Designing an antibody Fv against a galectin

How can one antibody satisfy a surface that is positively charged on one side and made of rings and uncharged polar groups on the other? That is the problem posed by this site on an amniote galectin, a member of a family of sugar-binding proteins.

Target sequence: CSQNWTAPPFCNQGQRPHPASLSLISFISFNSLSACFFSLFPRFHINLKAGQDIALHINPRGQEQIVVRNSFLNGSWGPEERELPFNPFQPGQYFELSIRCGNHRFKVYVNGQPFFNYAHRYRNFPQIDTLQIDGDVVLSYIQC

Starting heavy and light chains: VH: QVQLVQSGAEVKKPGASVKVSCKASGYTFTDSTINWVRQAPGQGLEWMGLIDPDDDETNYAQKLQGRVTMTTDTSTSTAYMELRSLRSDDTAVYYCARLLSINSNFYWGQGTLVTVSS VL: DIQMTQSPSSLSASVGDRVTITCKASQNIYNTVGWYQQKPGKAPKRLIYSGNKLLSGVPSRFSGSGSGTEFTLTISNLQPEDFATYYCQQHNIDGGTFGQGTKLEIK

Co-folded model of the target and the binder:
Amino acid sequence: CSQNWTAPPFCNQGQRPHPASLSLISFISFNSLSACFFSLFPRFHINLKAGQDIALHINPRGQEQIVVRNSFLNGSWGPEERELPFNPFQPGQYFELSIRCGNHRFKVYVNGQPFFNYAHRYRNFPQIDTLQIDGDVVLSYIQC
Amino acid sequence: QVQLVQSGAEVKKPGASVKVSCKASGYTFTDSTINWVRQAPGQGLEWMGLIDPDDDETNYAQKLQGRVTMTTDTSTSTAYMELRSLRSDDTAVYYCARLLSINSNFYWGQGTLVTVSS
Amino acid sequence: DIQMTQSPSSLSASVGDRVTITCKASQNIYNTVGWYQQKPGKAPKRLIYSGNKLLSGVPSRFSGSGSGTEFTLTISNLQPEDFATYYCQQHNIDGGTFGQGTKLEIK
């Protein structure tokens, strides 16, 4: 991602959402990303992938009021982390999600507020090159 | 057992700088942020900012932007807060504090009194 | 910075009373509010997290409510040990800003 590119502070309320769809976005290297979404509720997921491995799976489940986090490594899922610090995923609302790759953990922010941390289980960071988005959400903007 | 041990009291003149240390033990230092909070005599709590020892990311209170620098030394598990261009209204007890989880208390250092007088 | 505006700044009440302290945030912070009690010479003690959840060991006469931008701390059946200064805090997993405080004094 370009270091000189200035991220917008919040999602534009004037943007019209598109129907839910699978999105697959490739990038050369990952240090951080910010993306604006429109929530359709109740359920979606976001994957940071390295080939068939999923370094970070983020799965908000609106009906269950949880956000599942996990990794899919070498053909299997690890233990789930399910804490929901607060719930920003209301239907019909925009939210901005940011993921930063720290030395020991991913740091995830929603609308500029710290949301959760996730200790690294996959450490071949240059191989993390794909963002996959699916479910009840529409991607309106992304910056890496 | 989690402990945050701060450096001792300081007396400074206006215009000087102060650097307060906060040595952490009993947990993995890079697992959580260190907050700095001050309290002037007879006054309320004032959040000064935080630093994440994982990557040295800082977030400073807007009032103090430009006068405060927070750093860490992960080899000694120590956080530092430096406040420059001191004024008499910077006289306060300065605390470092760490939050273990959203459903627990902060772990507070014992406090460091900084007195700024002519 | 998120500003936390607390009211009233001071409050006089008697043992057995019910009191309410209000906190307003400068922007939507969902339920990310903590409430703290501080007695002179002591570090603050957290009473409530996530807007309405009590920490272990906190008496049930303390309660929190609100979301978004307005939050309240209610203390029912005041006891002598409840006379202290109370702070709201916008908190997340890292920490955050405090309100100015409310001094609760015995009448």
């Amino acid at each position: 991602c370009s270091q000189n590119w200035t991220a917008p502070p919040f999602c534009n309320q004037g943007q019209r959402p598109h129907p839910a769809s699978l999105s697959l976005i490739s990038f050369i290297s990952f240090n951080s990303l910010s993306a604006c979404f429109f929530s359709l509720f109740p359920r979606f997921h976001i994957n940071l992938k390295a080939g068939q491995d999923i370094a970070l799976h983020i799965n908000p489940r609106g009906q269950e009021q949880i956000v599942v986090r996990n990794s899919f490594l070498n053909g299997s899922w690890g233990p789930e982390e399910r804490e929901l610090p607060f719930n920003p995923f209301q239907p019909g609302q925009y939210f901005e999600l940011s993921i930063r790759c720290g030395n020991h953990r991913f740091k995830v922010y929603v609308n500029g507020q710290p949301f959760f941390n996730y200790a690294h289980r996959y450490r071949n960071f240059p191989q993390i090159d794909t963002l996959q988005i699916d479910g009840d959400v529409v991607l309106s903007y992304i910056q890496c | 057992q989690v402990q945050l041990v701060q450096s001792g009291a300081e007396v400074k003149k206006p215009g000087a700088s102060v650097k307060v240390s906060c040595k952490a033990s009993g947990y993995t230092f890079t697992d959580s942020t260190i907050n700095w909070v001050r309290q002037a005599p007879g006054q309320g709590l004032e959040w000064m900012g935080l630093i994440d020892p994982d990557d040295d990311e800082t977030n400073y209170a807007q009032k103090l932007q430009g006068r405060v620098t927070m750093t860490t030394d992960t080899s000694t598990s120590t956080a530092y807060m430096e406040l420059r261009s001191l004024r008499s209204d910077d006289t306060a007890v300065y605390y470092c504090a760490r939050l273990l989880s959203i459903n627990s208390n902060f772990y507070w250092g014992q406090g460091t009194l900084v007195t700024v007088s002519s | 910075d998120i500003q936390m505006t607390q009211s009233p700044s001071s409050l006089s009440a008697s043992v057995g009373d019910r009191v309410t302290i209000t906190c307003k945030a400068s922007q939507n912070i969902y339920n990310t509010v903590g409430w703290y009690q501080q007695k002179p010479g002591k570090a603050p003690k957290r009473l409530i997290y996530s807007g309405n959840k009590l920490l272990s060991g906190v008496p049930s006469r303390f309660s929190g409510s609100g979301s978004g931008t307005e939050f309240t701390l209610t203390i029912s059946n005041l006891q002598p040990e409840d006379f202290a200064t109370y702070y709201c805090q916008q908190h997340n997993i890292d920490g955050g800003t405090f309100g100015q405080g409310t001094k609760l004094e015995i009448k």

Numbering runs sequentially along each chain. On the target, R100, R105 and K107 sit in strands flanking the G102–H104 loop and face the heavy chain, while F86, P88 and the Y109–P114 stretch face the light chain. Every structure and outcome here is a model's prediction, plausible but untested by experiment. Each mutant is compared with the parent sequence, the best design so far, and its changes are kept only if it improves on that parent.

Mutant 1. What happens with heavy-chain D54->W and D55->N in CDR-H2, plus light-chain I29->V in CDR-L1? Result: The calculation strongly disfavors them, and finds no reliable placement for the antibody. In the parent, heavy-chain D54 hydrogen-bonds to the backbone of target N103 and H104, and D55 forms salt bridges with target R100 and K107. Light-chain I29 only grazes target Q113, so losing the acids is the likelier cause.

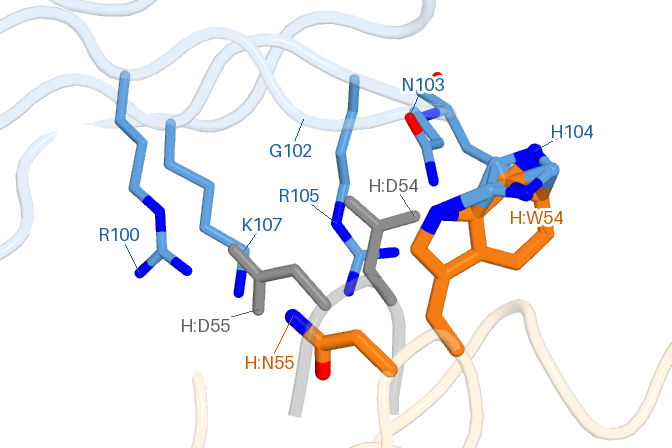
Heavy-chain D54->W and D55->N near target R100, G102–R105 and K107, with old side chains gray, new ones orange and target residues blue. Throughout, dashed lines are the polar contacts of just the one model drawn; the text counts only contacts that most of the models share.

Mutant 2. How do heavy-chain S32->R in CDR-H1 and D54->S and D55->Y in CDR-H2 fare? Result: They are heavily disfavored, with no dependable pose. The same acids are gone, and an arginine replaces a serine that brushes target R105. Removing negative charge while adding positive charge probably suits this basic patch poorly.

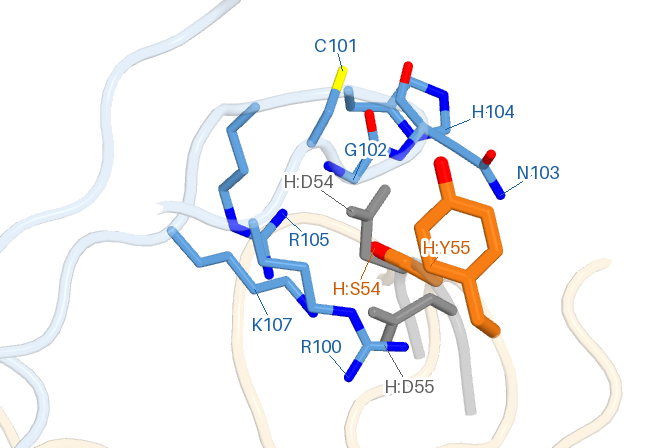
Heavy-chain D54->S and D55->Y, overlaid on the parent's pose, near target R100–R105 and K107.

Mutant 3. What comes of heavy-chain D54->P with light-chain Q90->L and D94->K in CDR-L3? Result: This mutant is disfavored by a wide margin, and its position on the target is uncertain. Proline has neither the backbone NH nor the carboxylate that aspartate offers the target loop. The light-chain changes may contribute, since D94 rests against target P114 and Q90 skims Q113.

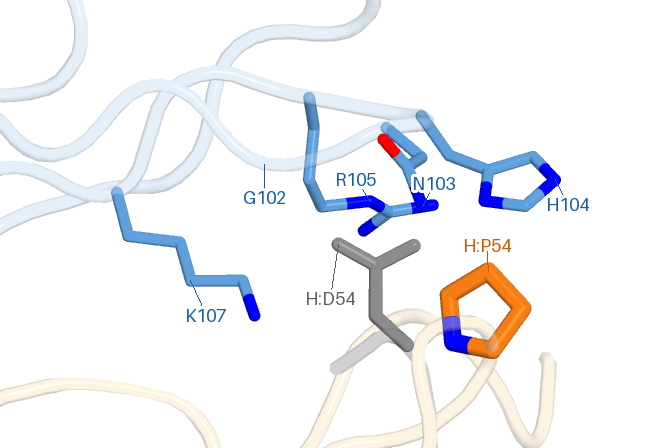
Heavy-chain D54->P beside target G102–R105 and K107.

Mutant 4. Where do heavy-chain T30->A, D54->Y and I102->L, one in each CDR, leave the design? Result: The calculation strongly disfavors it and cannot settle on a complex. In the parent, heavy-chain T30 lies against target H104 and I102 against target P85. Those changes are modest beside putting a bulky ring in place of D54, which is the main suspect.

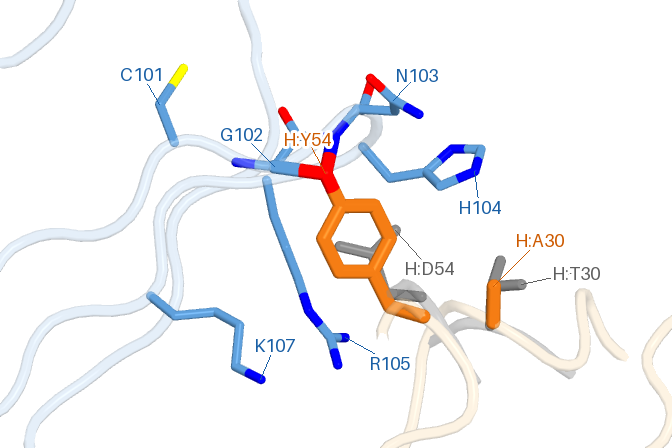
Heavy-chain D54->Y and T30->A near target C101–R105 and K107.

Mutant 5. What follows from heavy-chain E57->H in CDR-H2 and I102->E in CDR-H3, with light-chain T32->I in CDR-L1? Result: The calculation favors this mutant, which becomes the parent sequence. Heavy-chain H57 still leans on target R100, but gives up the glutamate's salt bridges to R100 and K107 and its hydrogen bond to Y109. Meanwhile heavy-chain D54 gains a salt bridge to K107, D55 meets target G102, and T30 loses its packing against H104. Heavy-chain E102 remains against target P85, and light-chain I32 offers target F86 a greasier partner than threonine. Better charge pairing or better packing could explain the gain, and no one change can take the credit.

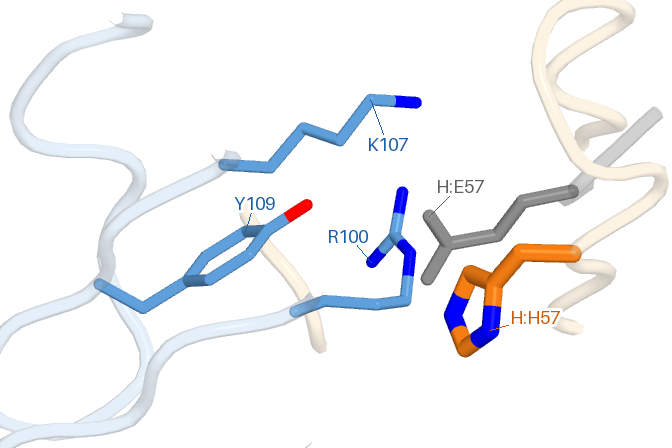
Heavy-chain E57->H near target R100, K107 and Y109.

Mutant 6. How does CDR-L3 respond to light-chain H91->Q, N92->S and I93->K? Result: The trio is favored and carried forward into a new parent. Where light-chain I93 only grazed target P114, K93 lies along target S98, Y109 and G112 and makes a backbone-to-backbone hydrogen bond with G112. Light-chain Q91 and S92 touch the target lightly, and I32 now reaches P114, which N92 used to contact. Lysine's long, flexible chain plausibly suits this surface, though it is not tested alone.

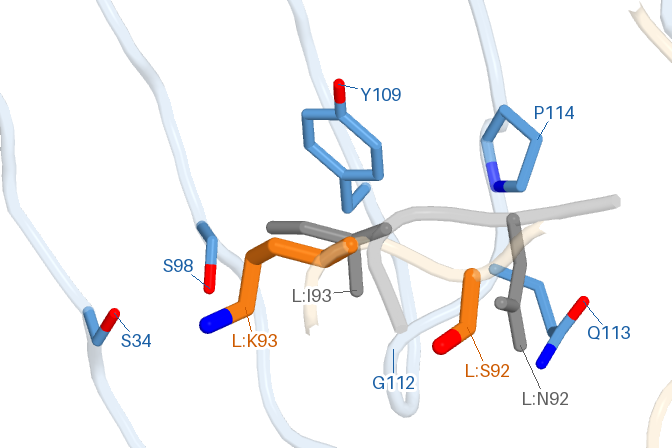
Light-chain I93->K and N92->S near target S34, S98, Y109 and G112–P114.

Mutant 7. What is the effect of heavy-chain H57->E with light-chain S92->N and K93->R? Result: The combination is sharply disfavored. Heavy-chain E57 recovers its salt bridges to target R100 and K107, but D31 loses its pairing with R105 and D52 switches from R100 to R105. Light-chain R93 keeps the backbone bond to target G112 and hydrogen-bonds to S98, while N92 takes up contact with Q113 and I29 loses it. The acids may be competing for partners, but the contacts do not fully explain so large a drop.

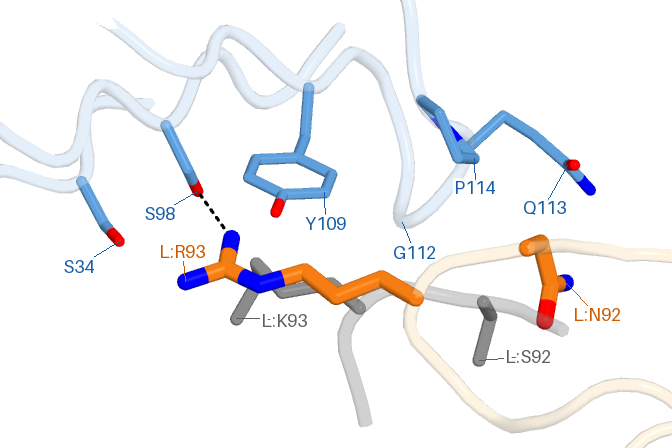
Light-chain K93->R and S92->N near target S34, S98, Y109 and G112–P114.

Mutant 8. What about heavy-chain S32->A with light-chain V33->L in CDR-L1 and D94->Y in CDR-L3? Result: The calculation is essentially indifferent, so the parent stays. Heavy-chain 32 and light-chain 33 make no lasting contact before or after. Light-chain Y94, unlike the aspartate, hydrogen-bonds to target E96 and rests on G112, and K93 adds a salt bridge to E96 and a hydrogen bond to S98. Extra contacts evidently need not improve a design.

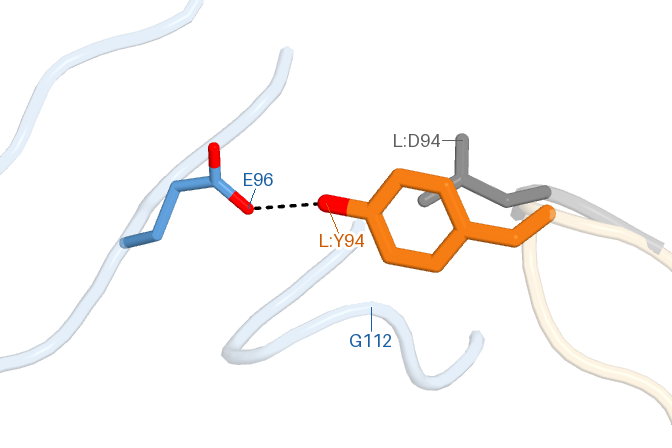
Light-chain D94->Y near target E96 and G112.

Mutant 9. How does the design take heavy-chain H57->E with light-chain I32->T and, in CDR-L2, N52->S? Result: It is strongly disfavored. Light-chain T32 merely brushes target Q113, where isoleucine covered F86 and P114. Heavy-chain E57 pairs with target R100, D55 leaves G102, and light-chain 52 stays clear of the target. Lost hydrophobic packing is a reasonable explanation, but E57 also appears in mutant 7 and may share the blame.

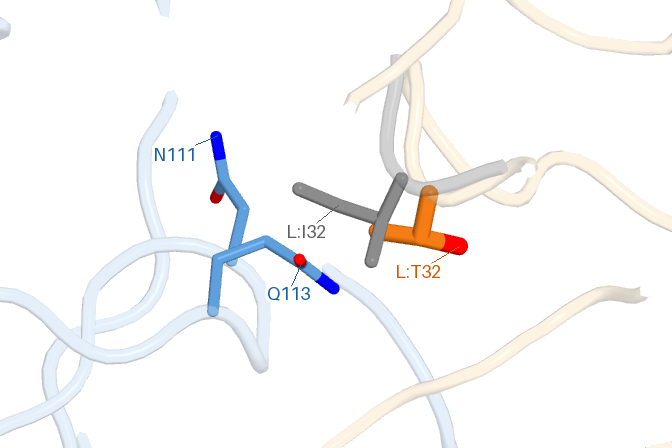
Light-chain I32->T near target N111 and Q113, with the parent overlaid on the mutant's pose.

Mutant 10. What do heavy-chain D31->I and D54->L do alongside light-chain N28->Y in CDR-L1? Result: They are heavily disfavored, leaving no trustworthy pose. In this parent, heavy-chain D31 pairs with target R105, and D54 with R105 and K107, whereas light-chain N28 hardly meets the target. Leucine is roughly aspartate's shape, but hydrocarbon side chains can supply neither charge nor hydrogen bonds.

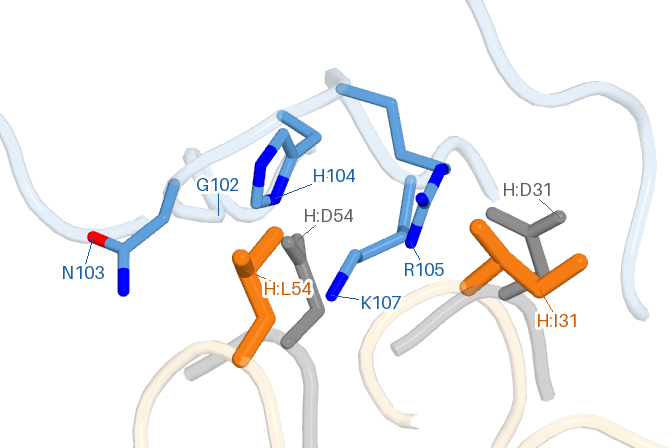
Heavy-chain D54->L and D31->I, overlaid on the parent's pose, near target G102–R105 and K107.

Mutant 11. What results from heavy-chain D52->N and D54->Y in CDR-H2 with light-chain Y30->H in CDR-L1? Result: The calculation strongly disfavors the set and cannot place the antibody with confidence. Heavy-chain D52 had formed salt bridges with target R100 and K107, which neutral asparagine cannot do. Light-chain Y30 had lain against target F86, P88 and Q113 and hydrogen-bonded to N111. With D54 also replaced, both sides of the interface are probably disturbed.

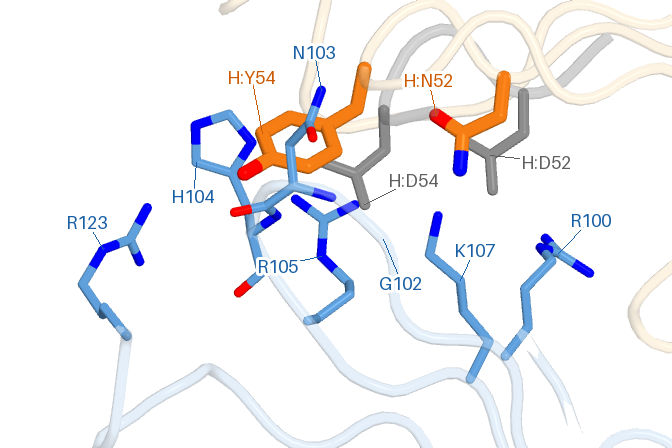
Heavy-chain D54->Y and D52->N, overlaid on the parent's pose, near target R100, G102–R105, K107 and R123.

Mutant 12. How do heavy-chain D55->S and light-chain Y30->H and S92->Y fare together? Result: They are disfavored by a large margin, and the antibody shifts. Heavy-chain S55 touches target R100 without the old salt bridges, and D54 loses K107. Light-chain H30 contacts only target N111, leaving F86 and P88. Light-chain Y92 reaches target F10, N111 and G112 and hydrogen-bonds to E96, but these new contacts apparently cannot compensate.

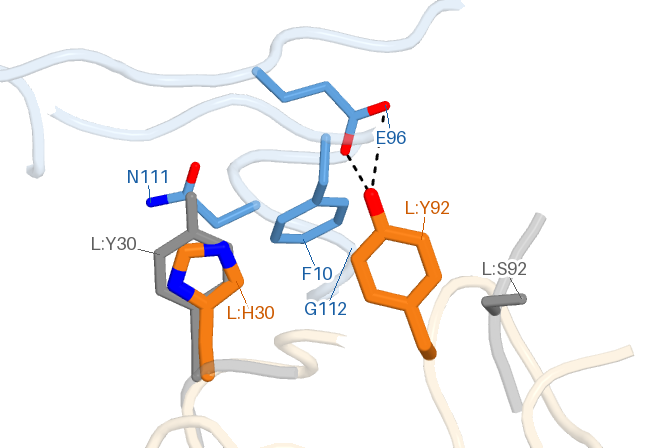
Light-chain Y30->H and S92->Y near target F10, E96, N111 and G112, with the parent overlaid on the mutant's pose.

Mutant 13. What happens under heavy-chain D31->N, D52->P and H57->L? Result: This mutant is strongly disfavored, and no convincing complex emerges. The acids that paired with target R105, R100 and K107 become neutral, leucine replaces the histidine against R100, and proline may distort CDR-H2. Heavy-chain D54 is still present, so it is not sufficient by itself.

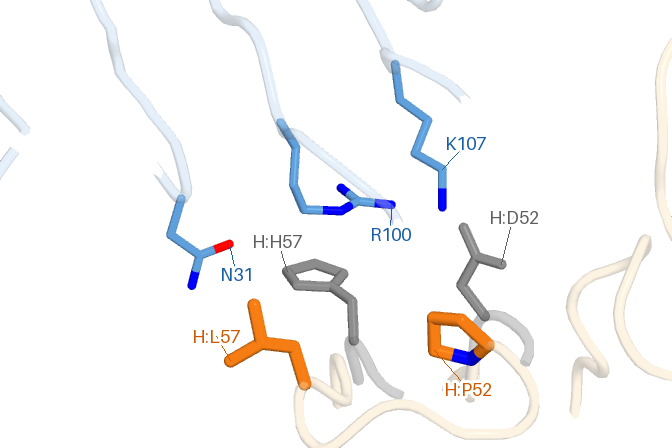
Heavy-chain D52->P and H57->L, overlaid on the parent's pose, near target N31, R100 and K107.

Mutant 14. Where do heavy-chain D31->S and light-chain I29->V and K93->R lead? Result: The calculation disfavors them. Heavy-chain S31 only skims target R105, without a salt bridge. The shorter light-chain V29 draws back from target Q113, and I32 loses P114. Light-chain R93 retains Y109 and G112 and gains polar bonds to target E96 and S98, which seemingly fail to offset the losses.

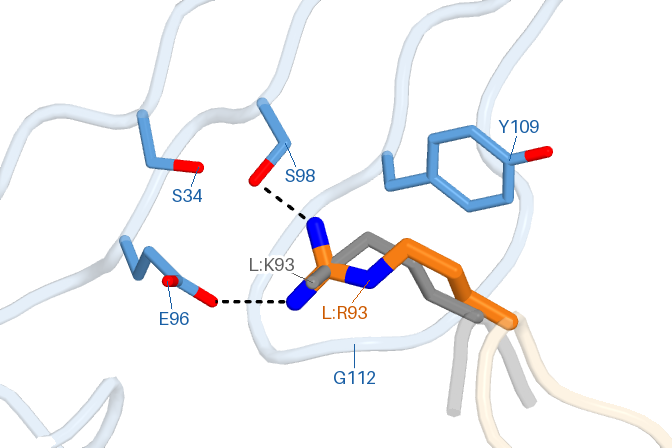
Light-chain K93->R near target S34, E96, S98, Y109 and G112.

Mutant 15. What comes of heavy-chain E102->S with light-chain I29->L and Y30->N? Result: The mutant is disfavored, and its pose moves. Heavy-chain S102 no longer reaches target P114, where E102 sits in this parent, and light-chain L29 loses Q113. Light-chain N30 just grazes target N111, abandoning F86 and P88, and I32 slips off P114. Losing the tyrosine ring probably loosens this whole side.

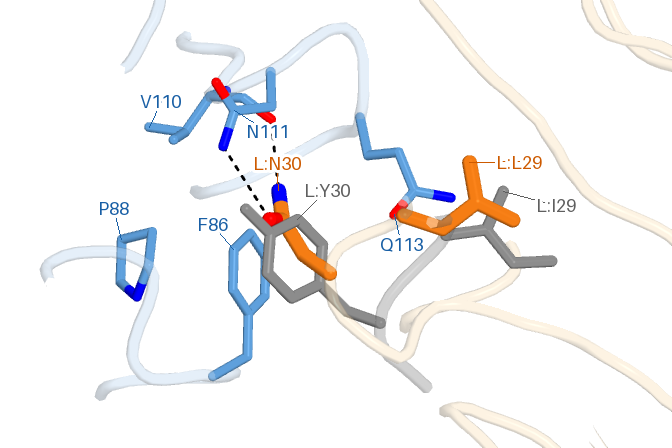
Light-chain Y30->N and I29->L near target F86, P88, V110, N111 and Q113.

Mutant 16. What is the effect of heavy-chain D54->N with light-chain Y30->A and K93->E? Result: The calculation disfavors it severely and finds no reliable pose. Asparagine keeps aspartate's size but lacks the charge for target R105 and K107. Alanine removes the ring that met target F86 and P88, and glutamate reverses the charge beside Y109 and G112. Any of these could be responsible.

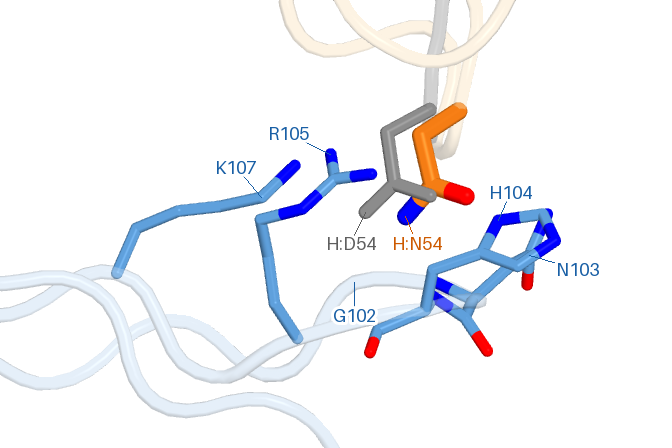
Heavy-chain D54->N, overlaid on the parent's pose, near target G102–R105 and K107.

The best design overall is mutant 6, carrying heavy-chain E57->H and I102->E with light-chain T32->I, H91->Q, N92->S and I93->K. The calculation strongly favors it over the start and models its interface with confidence.

Final sequences: VH: QVQLVQSGAEVKKPGASVKVSCKASGYTFTDSTINWVRQAPGQGLEWMGLIDPDDDHTNYAQKLQGRVTMTTDTSTSTAYMELRSLRSDDTAVYYCARLLSENSNFYWGQGTLVTVSS VL: DIQMTQSPSSLSASVGDRVTITCKASQNIYNIVGWYQQKPGKAPKRLIYSGNKLLSGVPSRFSGSGSGTEFTLTISNLQPEDFATYYCQQQSKDGGTFGQGTKLEIK

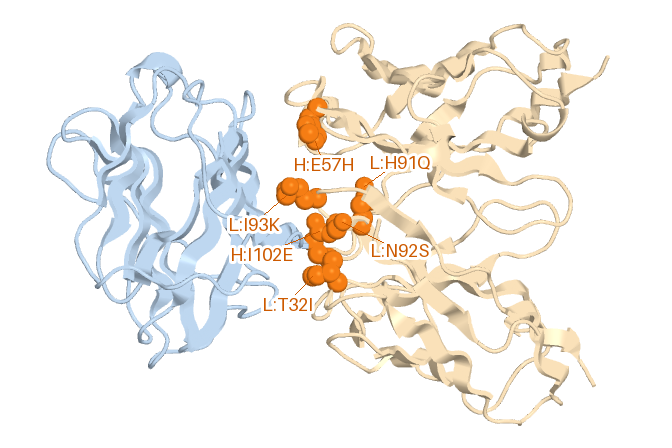
The whole final complex, with the target pale blue, the antibody pale orange and side chains that differ from the start as orange spheres.

So what does this target want? Against its R100, R105 and K107, the predictions favor short acids at heavy-chain 31, 52, 54 and 55, with histidine rather than another acid at 57. Heavy-chain D54 appears central, joining salt bridges with hydrogen bonds to the target's N103–H104 backbone. Every mutant replacing it loses a reliable pose, though each carries other changes too.

On the light chain, the predictions favor tyrosine at 30 for target F86, P88 and N111, isoleucine at 32 for F86 and P114, isoleucine at 29 for Q113, and lysine at 93 along Y109 and G112. They argue against neutralizing the heavy-chain aspartates, shrinking the light-chain side chains that cover the target's rings, or trading these contacts for new ones around target E96.